# Fitting a helical minibinder to MsrB

How can a small protein cover oily side chains while also satisfying the charged groups between them? This site on peptide methionine sulfoxide reductase MsrB mixes aromatic rings and a methionine with arginines, a lysine and other polar residues. Shielding the nonpolar parts from water is generally favorable, but burying a charge without a partner is costly.

Target sequence: MTDKIEKTDAEWKAELTPEQYKVARKHGTERPFANAYHDSKTPGTYVCVCCGQPLFESDTKYDSGTGWPSFWAPISEEAVGTTTDRSFFMTRTEVHCSKCEAHLGHLFPDGPAPTGQRYCMNSASMVLHEKQKDQEAS

The starting design was a 66-residue minibinder with three helices: NELVELLEKEFEKTYKKAKKSKGDKEKYLDELYDLYHMLDYVGASKEIMKIAIEWIDEVEADLKAQ

The predicted pose of the binder on its target:
């Protein structure tokens, strides 16, 4: 079985843009409404920017009005892990890639049916692999 | 309501630090983004959220001018 990916902090910093590194490895937060995927409707699979693990399918993406891309479920429960995050008088559920522990965002209980979940994710932690048209040719 | 008011005060406090800072603006800006996210979750009014974005815009403009 593939275990967690381990690289040094220096190796990640060399592979990622400064913004990707800040968000995915150092737990930064990206700007609302001015990030790559907050309003994207493009079909495809969102993968971890660090290790490439599939995280979310576009068909679970929805417009939450929050300024960050939101999903009502991960591609599988095994794709993500969670940690309790306490800051600014609040407790939130942090979400990270299960394979390389890249920080992805936060999970909230105010999402839509069927799950009631809102995975509020940073675009900088993900790359959209667009659905290819040649997949439809057969 | 009370959580909204606490977060609003923290947002304003962090904004003021960001406006005064010479070397830590990016740090405070990241905190403002996170506080925006929290304000939205706790149901702050549209007027508050609009002001929050405007203040973020100001800090970002100041950072780019450095």
């Amino acid at each position: 079985m593939t275990d967690k990916i381990e690289k040094t902090d220096a190796e990640w910093k060399a592979e990622l843009t400064p913004e990707q590194y800040k968000v995915a490895r150092k737990h930064g937060t990206e700007r609302p409404f001015a990030n790559a995927y907050h309003d994207s409707k493009t079909p495809g699979t969102y993968v971890c920017v660090c290790c490439g693990q599939p995280l979310f399918e576009s068909d679970t993406k929805y417009d939450s009005g929050t300024g960050w891309p939101s999903f009502w479920a991960p591609i599988s429960e095994e794709a993500v892990g969670t940690t309790t995050d306490r800051s600014f008088f609040m407790t939130r559920t942090e979400v990270h890639c299960s394979k390389c522990e890249a920080h992805l965002g936060h999970l909230f209980p105010d999402g839509p049916a069927p799950t009631g979940q809102r995975y509020c994710m940073n675009s900088a932690s993900m790359v959209l692999h667009e659905k290819q048209k040649d997949q439809e040719a057969s | 309501n009370e959580l909204v008011e606490l977060l609003e005060k923290e947002f304003e406090k962090t904004y003021k630090k960001a406006k005064k800072s010479k070397g830590d603006k990016e740090k405070y800006l990241d905190e403002l983004y996170d506080l925006y996210h929290m304000l939205d979750y706790v149901g702050a009014s549209k007027e508050i959220m609009k002001i929050a974005i405007e203040w973020i815009d100001e800090v970002e403009a100041d950072l780019k001018a450095q």

Its helix 2 lay across the site, from target K22 to target M90 and F108. Helix 1 met target F88, F89 and M90, while helix 3 offered acidic side chains to target R31. Each mutant was made from the best design so far and compared with it. All structures and binding outcomes here were predicted by computation, and none was measured.

## 1. D34L+E60M

The double swap D34L+E60M was expected to reduce affinity. Binder D34, on helix 2, had formed a salt bridge with target R92, and binder E60, on helix 3, had done the same with target R31. Neither nonpolar replacement could pair with an arginine, and no reliable bound structure emerged. Lost charge pairing was a plausible cause, although the swaps were not tested separately.

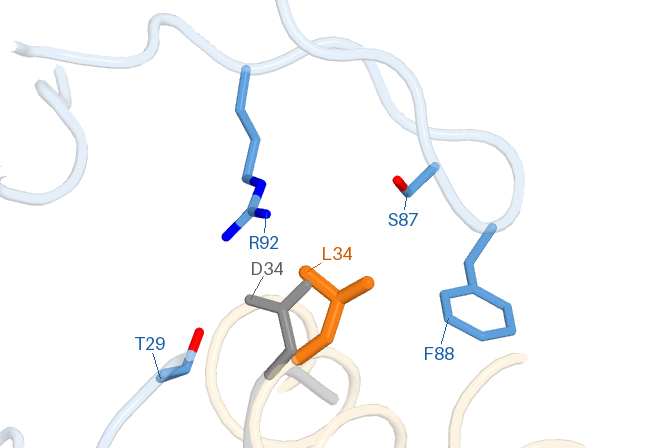
D34L is shown with target T29, S87, F88 and R92, with the old side chain in gray, the new one in orange and target residues in blue. In every panel, a dashed line is a polar contact in that particular model; the text goes by what most predictions agree on, which may be fewer bonds.

## 2. D30A+E60D

Predicted affinity was essentially unchanged by D30A+E60D. On helix 2, alanine gave up binder D30's packing and salt bridge with target K22 and only grazed target T29. The shorter acid at binder position 60 lost steady contact with target R31. Both bridges therefore seemed dispensable, but without a gain the mutant was set aside.

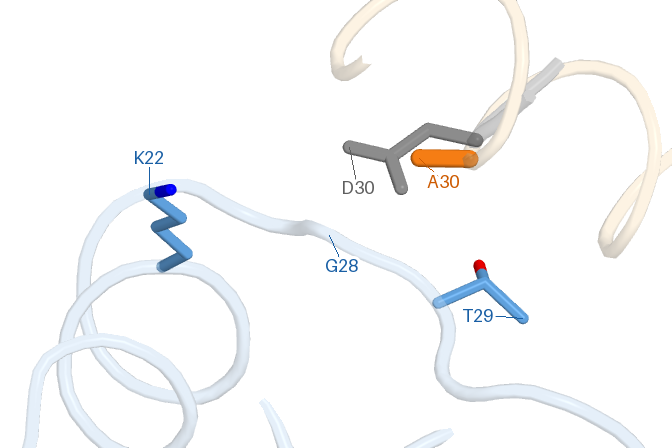
D30A is shown with target K22, G28 and T29.

## 3. I56K+D57R

The helix 3 mutant I56K+D57R ranked lower. Binder I56 had only brushed target R31, whereas binder D57 had formed a salt bridge with it. The swaps removed that acid and introduced positive charges near the arginine. Repulsion was a reasonable explanation, but the modelled complex was too uncertain to show it.

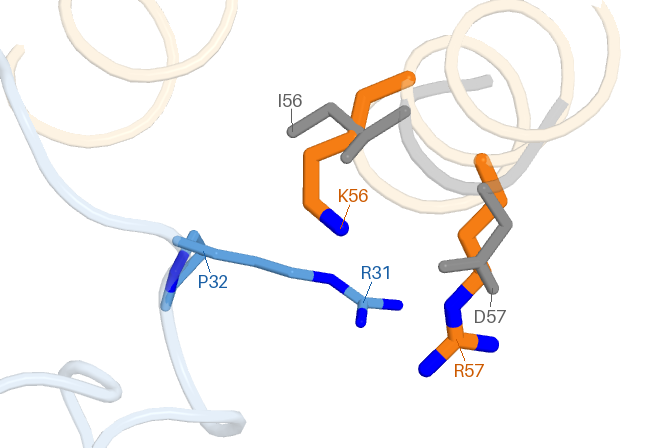
I56K and D57R appear with target R31 and P32.

## 4. Y33K+V42I

With Y33K+V42I, both on helix 2, affinity was expected to fall. The ring of binder Y33 had rested along the target loop of T29, E30, R31 and P32, and binder V42 had touched target M90. The mutant could not be placed with confidence. A flexible, charged lysine may have been a poor substitute for a flat ring, though the larger isoleucine could also have contributed.

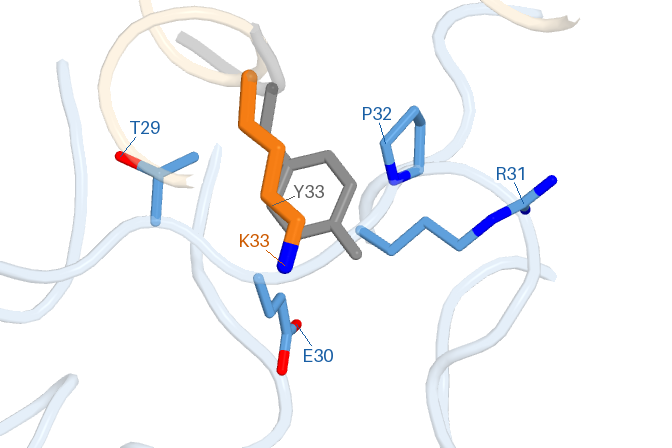
Y33K is drawn with target T29, E30, R31 and P32.

## 5. L6V

L6V, on helix 1, ranked about level with the starting design and was not kept. Valine still reached target F89, as leucine had, although binder L3 lost its contact with target M90. This patch apparently tolerated a smaller nonpolar side chain.

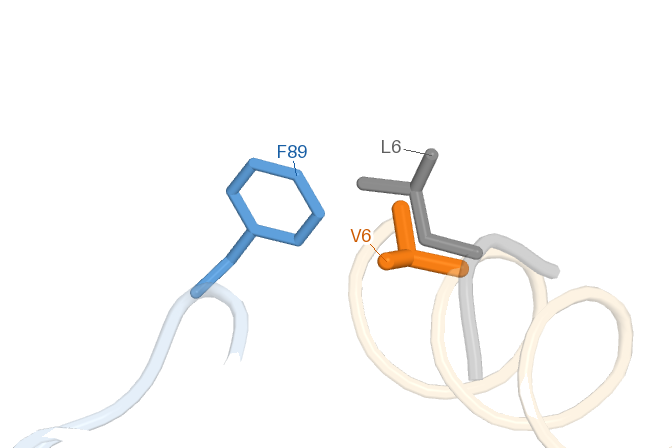
L6V appears with target F89.

## 6. L3F+D34P

A lower ranking followed L3F+D34P. Binder L3 had leaned on target M90 while binder D34 paired with target R92, and the mutant had no dependable binding position. Proline removed the charge and, lacking a backbone amide hydrogen, may also have disturbed helix 2. The effect of the bulkier phenylalanine on helix 1 could not be separated out.

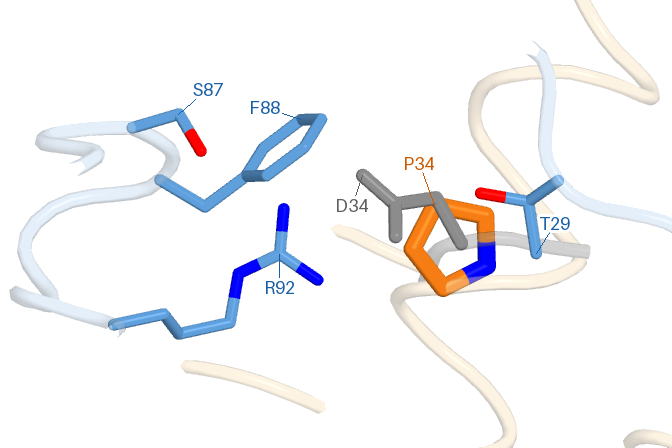
D34P is shown with target T29, S87, F88 and R92.

## 7. H37L+I56D

H37L+I56D made little difference to predicted affinity and was not carried forward. On helix 2, leucine preserved binder H37's packing against target W68 and F108, but lost the contact with target C120 and the hydrogen bond to target R92. Binder position 56, already marginal, made no lasting contact as aspartate. Covering the aromatic rings may have been enough for position 37 to hold its ground.

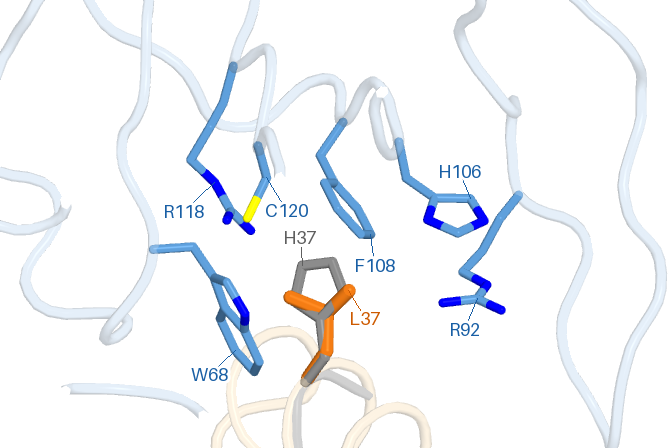
H37L is drawn among target W68, R92, H106, F108, R118 and C120.

## 8. D34R

The single swap D34R was expected to reduce affinity. It replaced the acidic partner of target R92 with another arginine, and no trustworthy bound arrangement was found. Here the loss traced to binder position 34 alone, probably through charge reversal, added bulk or both.

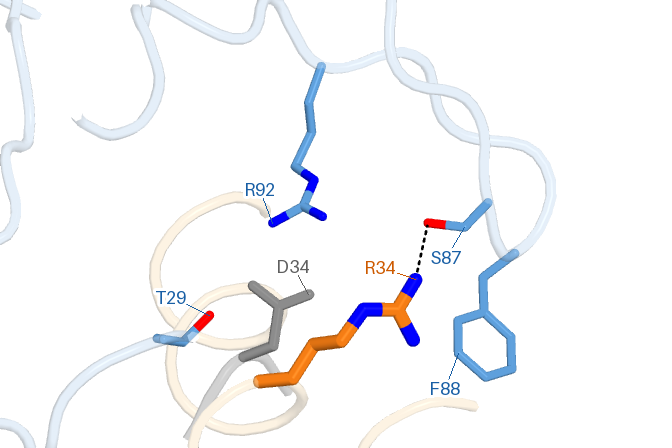
D34R appears with target T29, S87, F88 and R92.

## 9. D30Y

D30Y was expected to enhance affinity and became the best design so far. Tyrosine gave up the salt bridge to target K22 but still lay against that residue. One helical turn away, binder D34 gained packing and a hydrogen bond with target T29, while binder L3 and H37 lost contact with target M90 and C120, respectively.

Since alanine at position 30 had brought no gain alongside E60D, removing the acid seemed an incomplete explanation. The ring may have offered a broader surface to the lysine's hydrocarbon stem, or settled helix 2 more favorably against target T29.

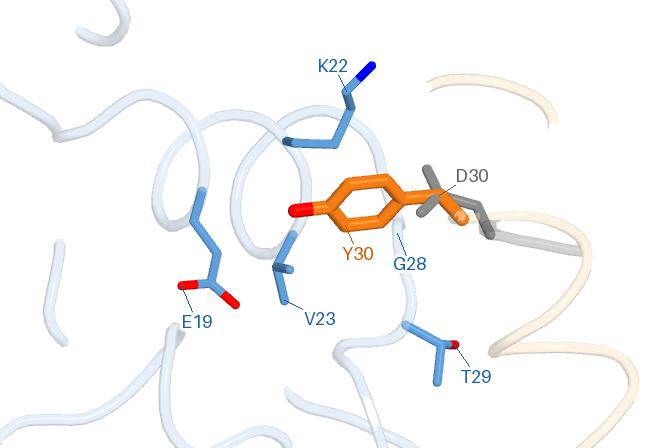
D30Y is shown with target E19, K22, V23, G28 and T29.

## 10. D34S+M38E

Added to the D30Y design, D34S+M38E ranked lower. Serine lost binder D34's salt bridge to target R92 and its hydrogen bond to target T29. Further along helix 2, binder M38 had nestled among target F88, M90 and R92. Glutamate still met F88 and M90, but traded R92 for packing and a hydrogen bond with target S87.

Binder V42 also left target M90, while binder L7 and E10 reached target F89. The new contacts apparently could not offset losing the aspartate, putting a charge in an oily patch, or both.

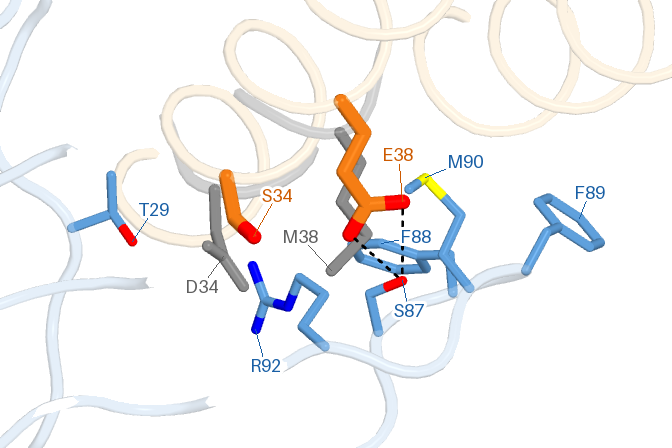
M38E and D34S appear with target T29, S87, F88, F89, M90 and R92.

## 11. Y33F

The ranking held steady with Y33F, so tyrosine stayed. Phenylalanine covered the same target stretch, T29 through P32. This suggested that the ring did the useful work at binder position 33 and that the hydroxyl added little.

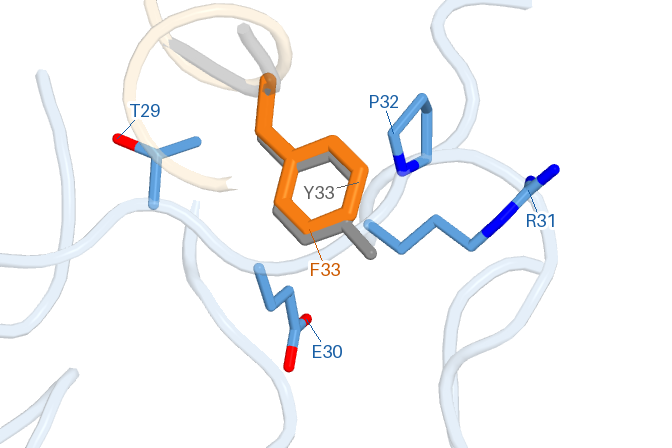
Y33F is drawn with target T29, E30, R31 and P32.

## 12. L6W+H37W

Predicted affinity dropped with L6W+H37W. Binder W6 met target F89, as leucine had. Binder W37 lay against target W68, R92 and F108, but lacked the histidine's hydrogen bond to R92 and its packing with target H106. The larger ring may have fitted this partly polar spot poorly, though either swap could have been responsible.

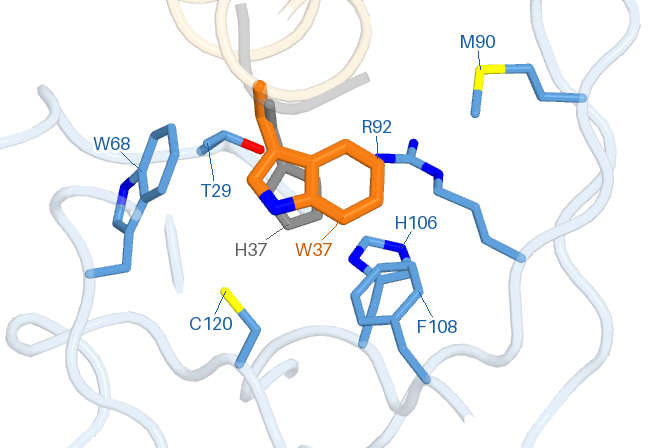
H37W is shown among target residues including W68, R92, H106 and F108.

## 13. Y41A+E60D

Y41A+E60D ranked on a par with the best design so far and was not adopted. Trimming binder Y41 on helix 2 removed its contact with target M90 but preserved the one with target F108. Binder D60 kept the packing and salt bridge with target R31, while binder K64 brought a like charge near that arginine. The large ring at position 41 appeared nonessential in this setting.

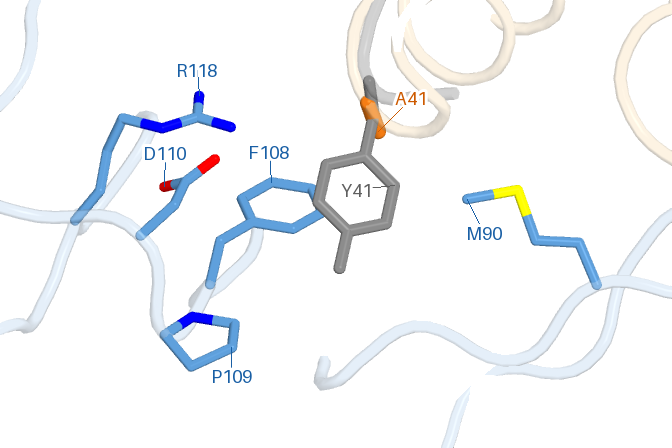
Y41A appears with target M90, F108, P109, D110 and R118.

## 14. M38K

On its own, M38K was expected to reduce affinity. Lysine retained contact with target M90 and R92 and hydrogen-bonded to target S87, but both it and binder L35 lost their packing against target F88. Its positive charge also sat close to that of R92. Poorer nonpolar coverage and repulsion probably outweighed the new hydrogen bond.

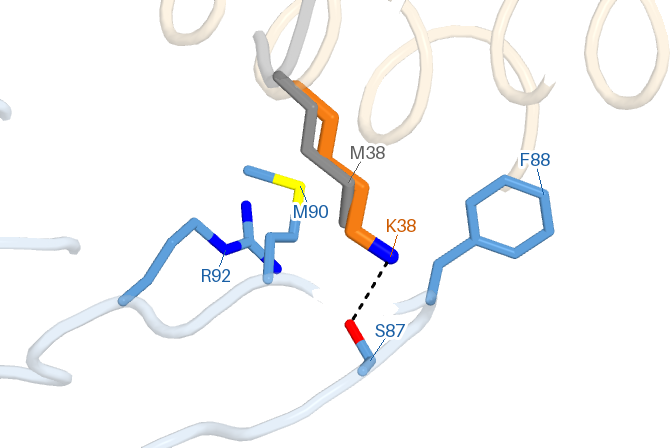
M38K is drawn with target S87, F88, M90 and R92.

## 15. L7I+D34E

The mutant L7I+D34E ranked lower. On helix 1, isoleucine settled against target M90, which binder L7 had only skimmed. Glutamate at binder position 34 kept the salt bridge to target R92 and the hydrogen bond to target T29, but no longer packed against T29. These modest changes did not clearly explain the result, though they hinted that the acid's length mattered.

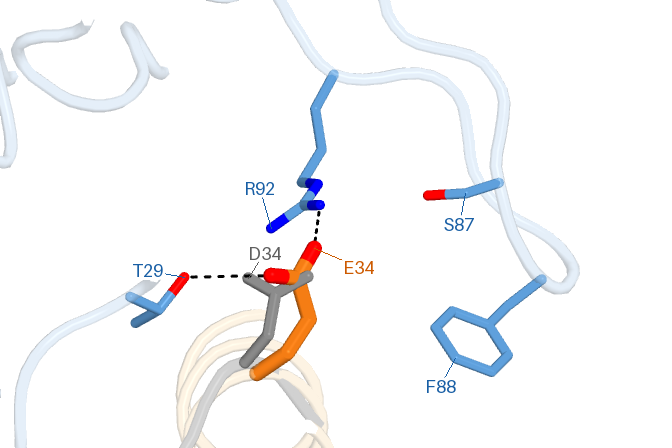
D34E is shown with target T29, S87, F88 and R92.

## 16. E60D

E60D alone left expected affinity about where it was, and glutamate stayed. The shorter side chain still touched target R31, but here it lost the salt bridge. That bridge came and went across the mutants containing E60D with no clear change in rank, suggesting that it contributed little.

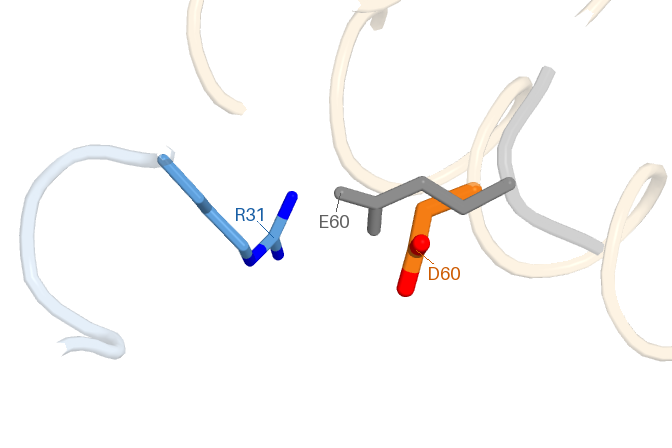
E60D appears with target R31.

## 17. M38F

M38F ranked below the best design so far. Phenylalanine kept methionine's contacts with target F88, M90 and R92 and added target S87, while binder L3 regained target M90. The contacts alone did not account for the decline. A rigid ring may have fitted this space less comfortably than flexible methionine.

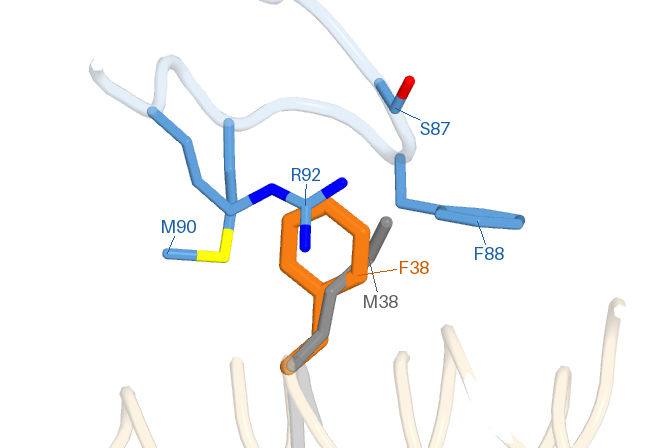
M38F is drawn with target S87, F88, M90 and R92.

## 18. H37Q+V42A

H37Q+V42A was expected to enhance affinity greatly, and both swaps were kept. Glutamine preserved the packing against target W68 and F108 and the hydrogen bond to target R92. It also hydrogen-bonded to target H106, which histidine had simply rested against. Alanine gave up binder V42's steady contact with target M90. Elsewhere, binder Y30 reached target T29, and binder Y41 regained target P109 and D110.

Glutamine's flexible amide, able to donate and accept hydrogen bonds, may have matched the polar groups beside the aromatic rings. The smaller alanine may instead, or also, have let helix 2 settle better. Neither swap was tried alone, so the gain belonged to the pair.

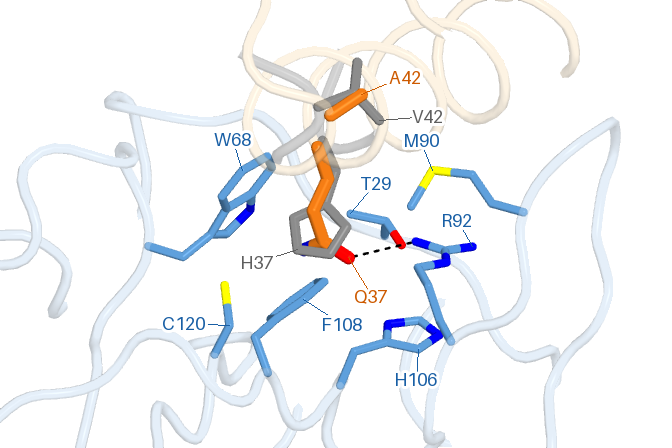
H37Q and V42A appear with target residues including W68, M90, R92, H106 and F108.

## The final design and what MsrB asks of a binder

The best design overall carried D30Y+H37Q+V42A. It ranked far higher than the starting design, and its interface was predicted with confidence.

Final sequence: NELVELLEKEFEKTYKKAKKSKGDKEKYLYELYDLYQMLDYAGASKEIMKIAIEWIDEVEADLKAQ

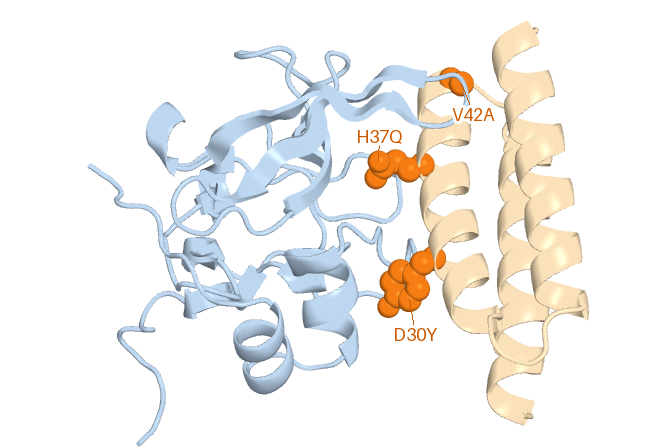
The whole final complex is shown with the target in pale blue, the binder in pale orange and the side chains that differ from the start as orange spheres.

The predictions favored an interface carried by binder helix 2. At its center, they preferred aspartate at position 34, pairing with target R92 and T29, and flexible, uncharged methionine at 38, among target F88, M90 and R92. They also favored tyrosine at 30 against target K22, an aromatic ring at 33 along the target T29–P32 loop, and glutamine at 37 together with a small alanine at 42.

Around this center, binder Y36 covered target P32, F33 and W68, though it was never varied. Leucines on helix 1 met target F89 and M90, and binder D57 paired with target R31. Binder positions 6, 41 and 60 tolerated smaller side chains.

The predictions argued against replacing binder D34, placing a charge or a rigid ring at 38, or crowding target R31 with positive charges. Lysine at binder position 33 and tryptophan at 37 also looked unfavorable, though each was tested only with a second swap. Overall, they favored side chains matched to their surroundings in size and polarity, and an extra contact did not by itself ensure a higher rank.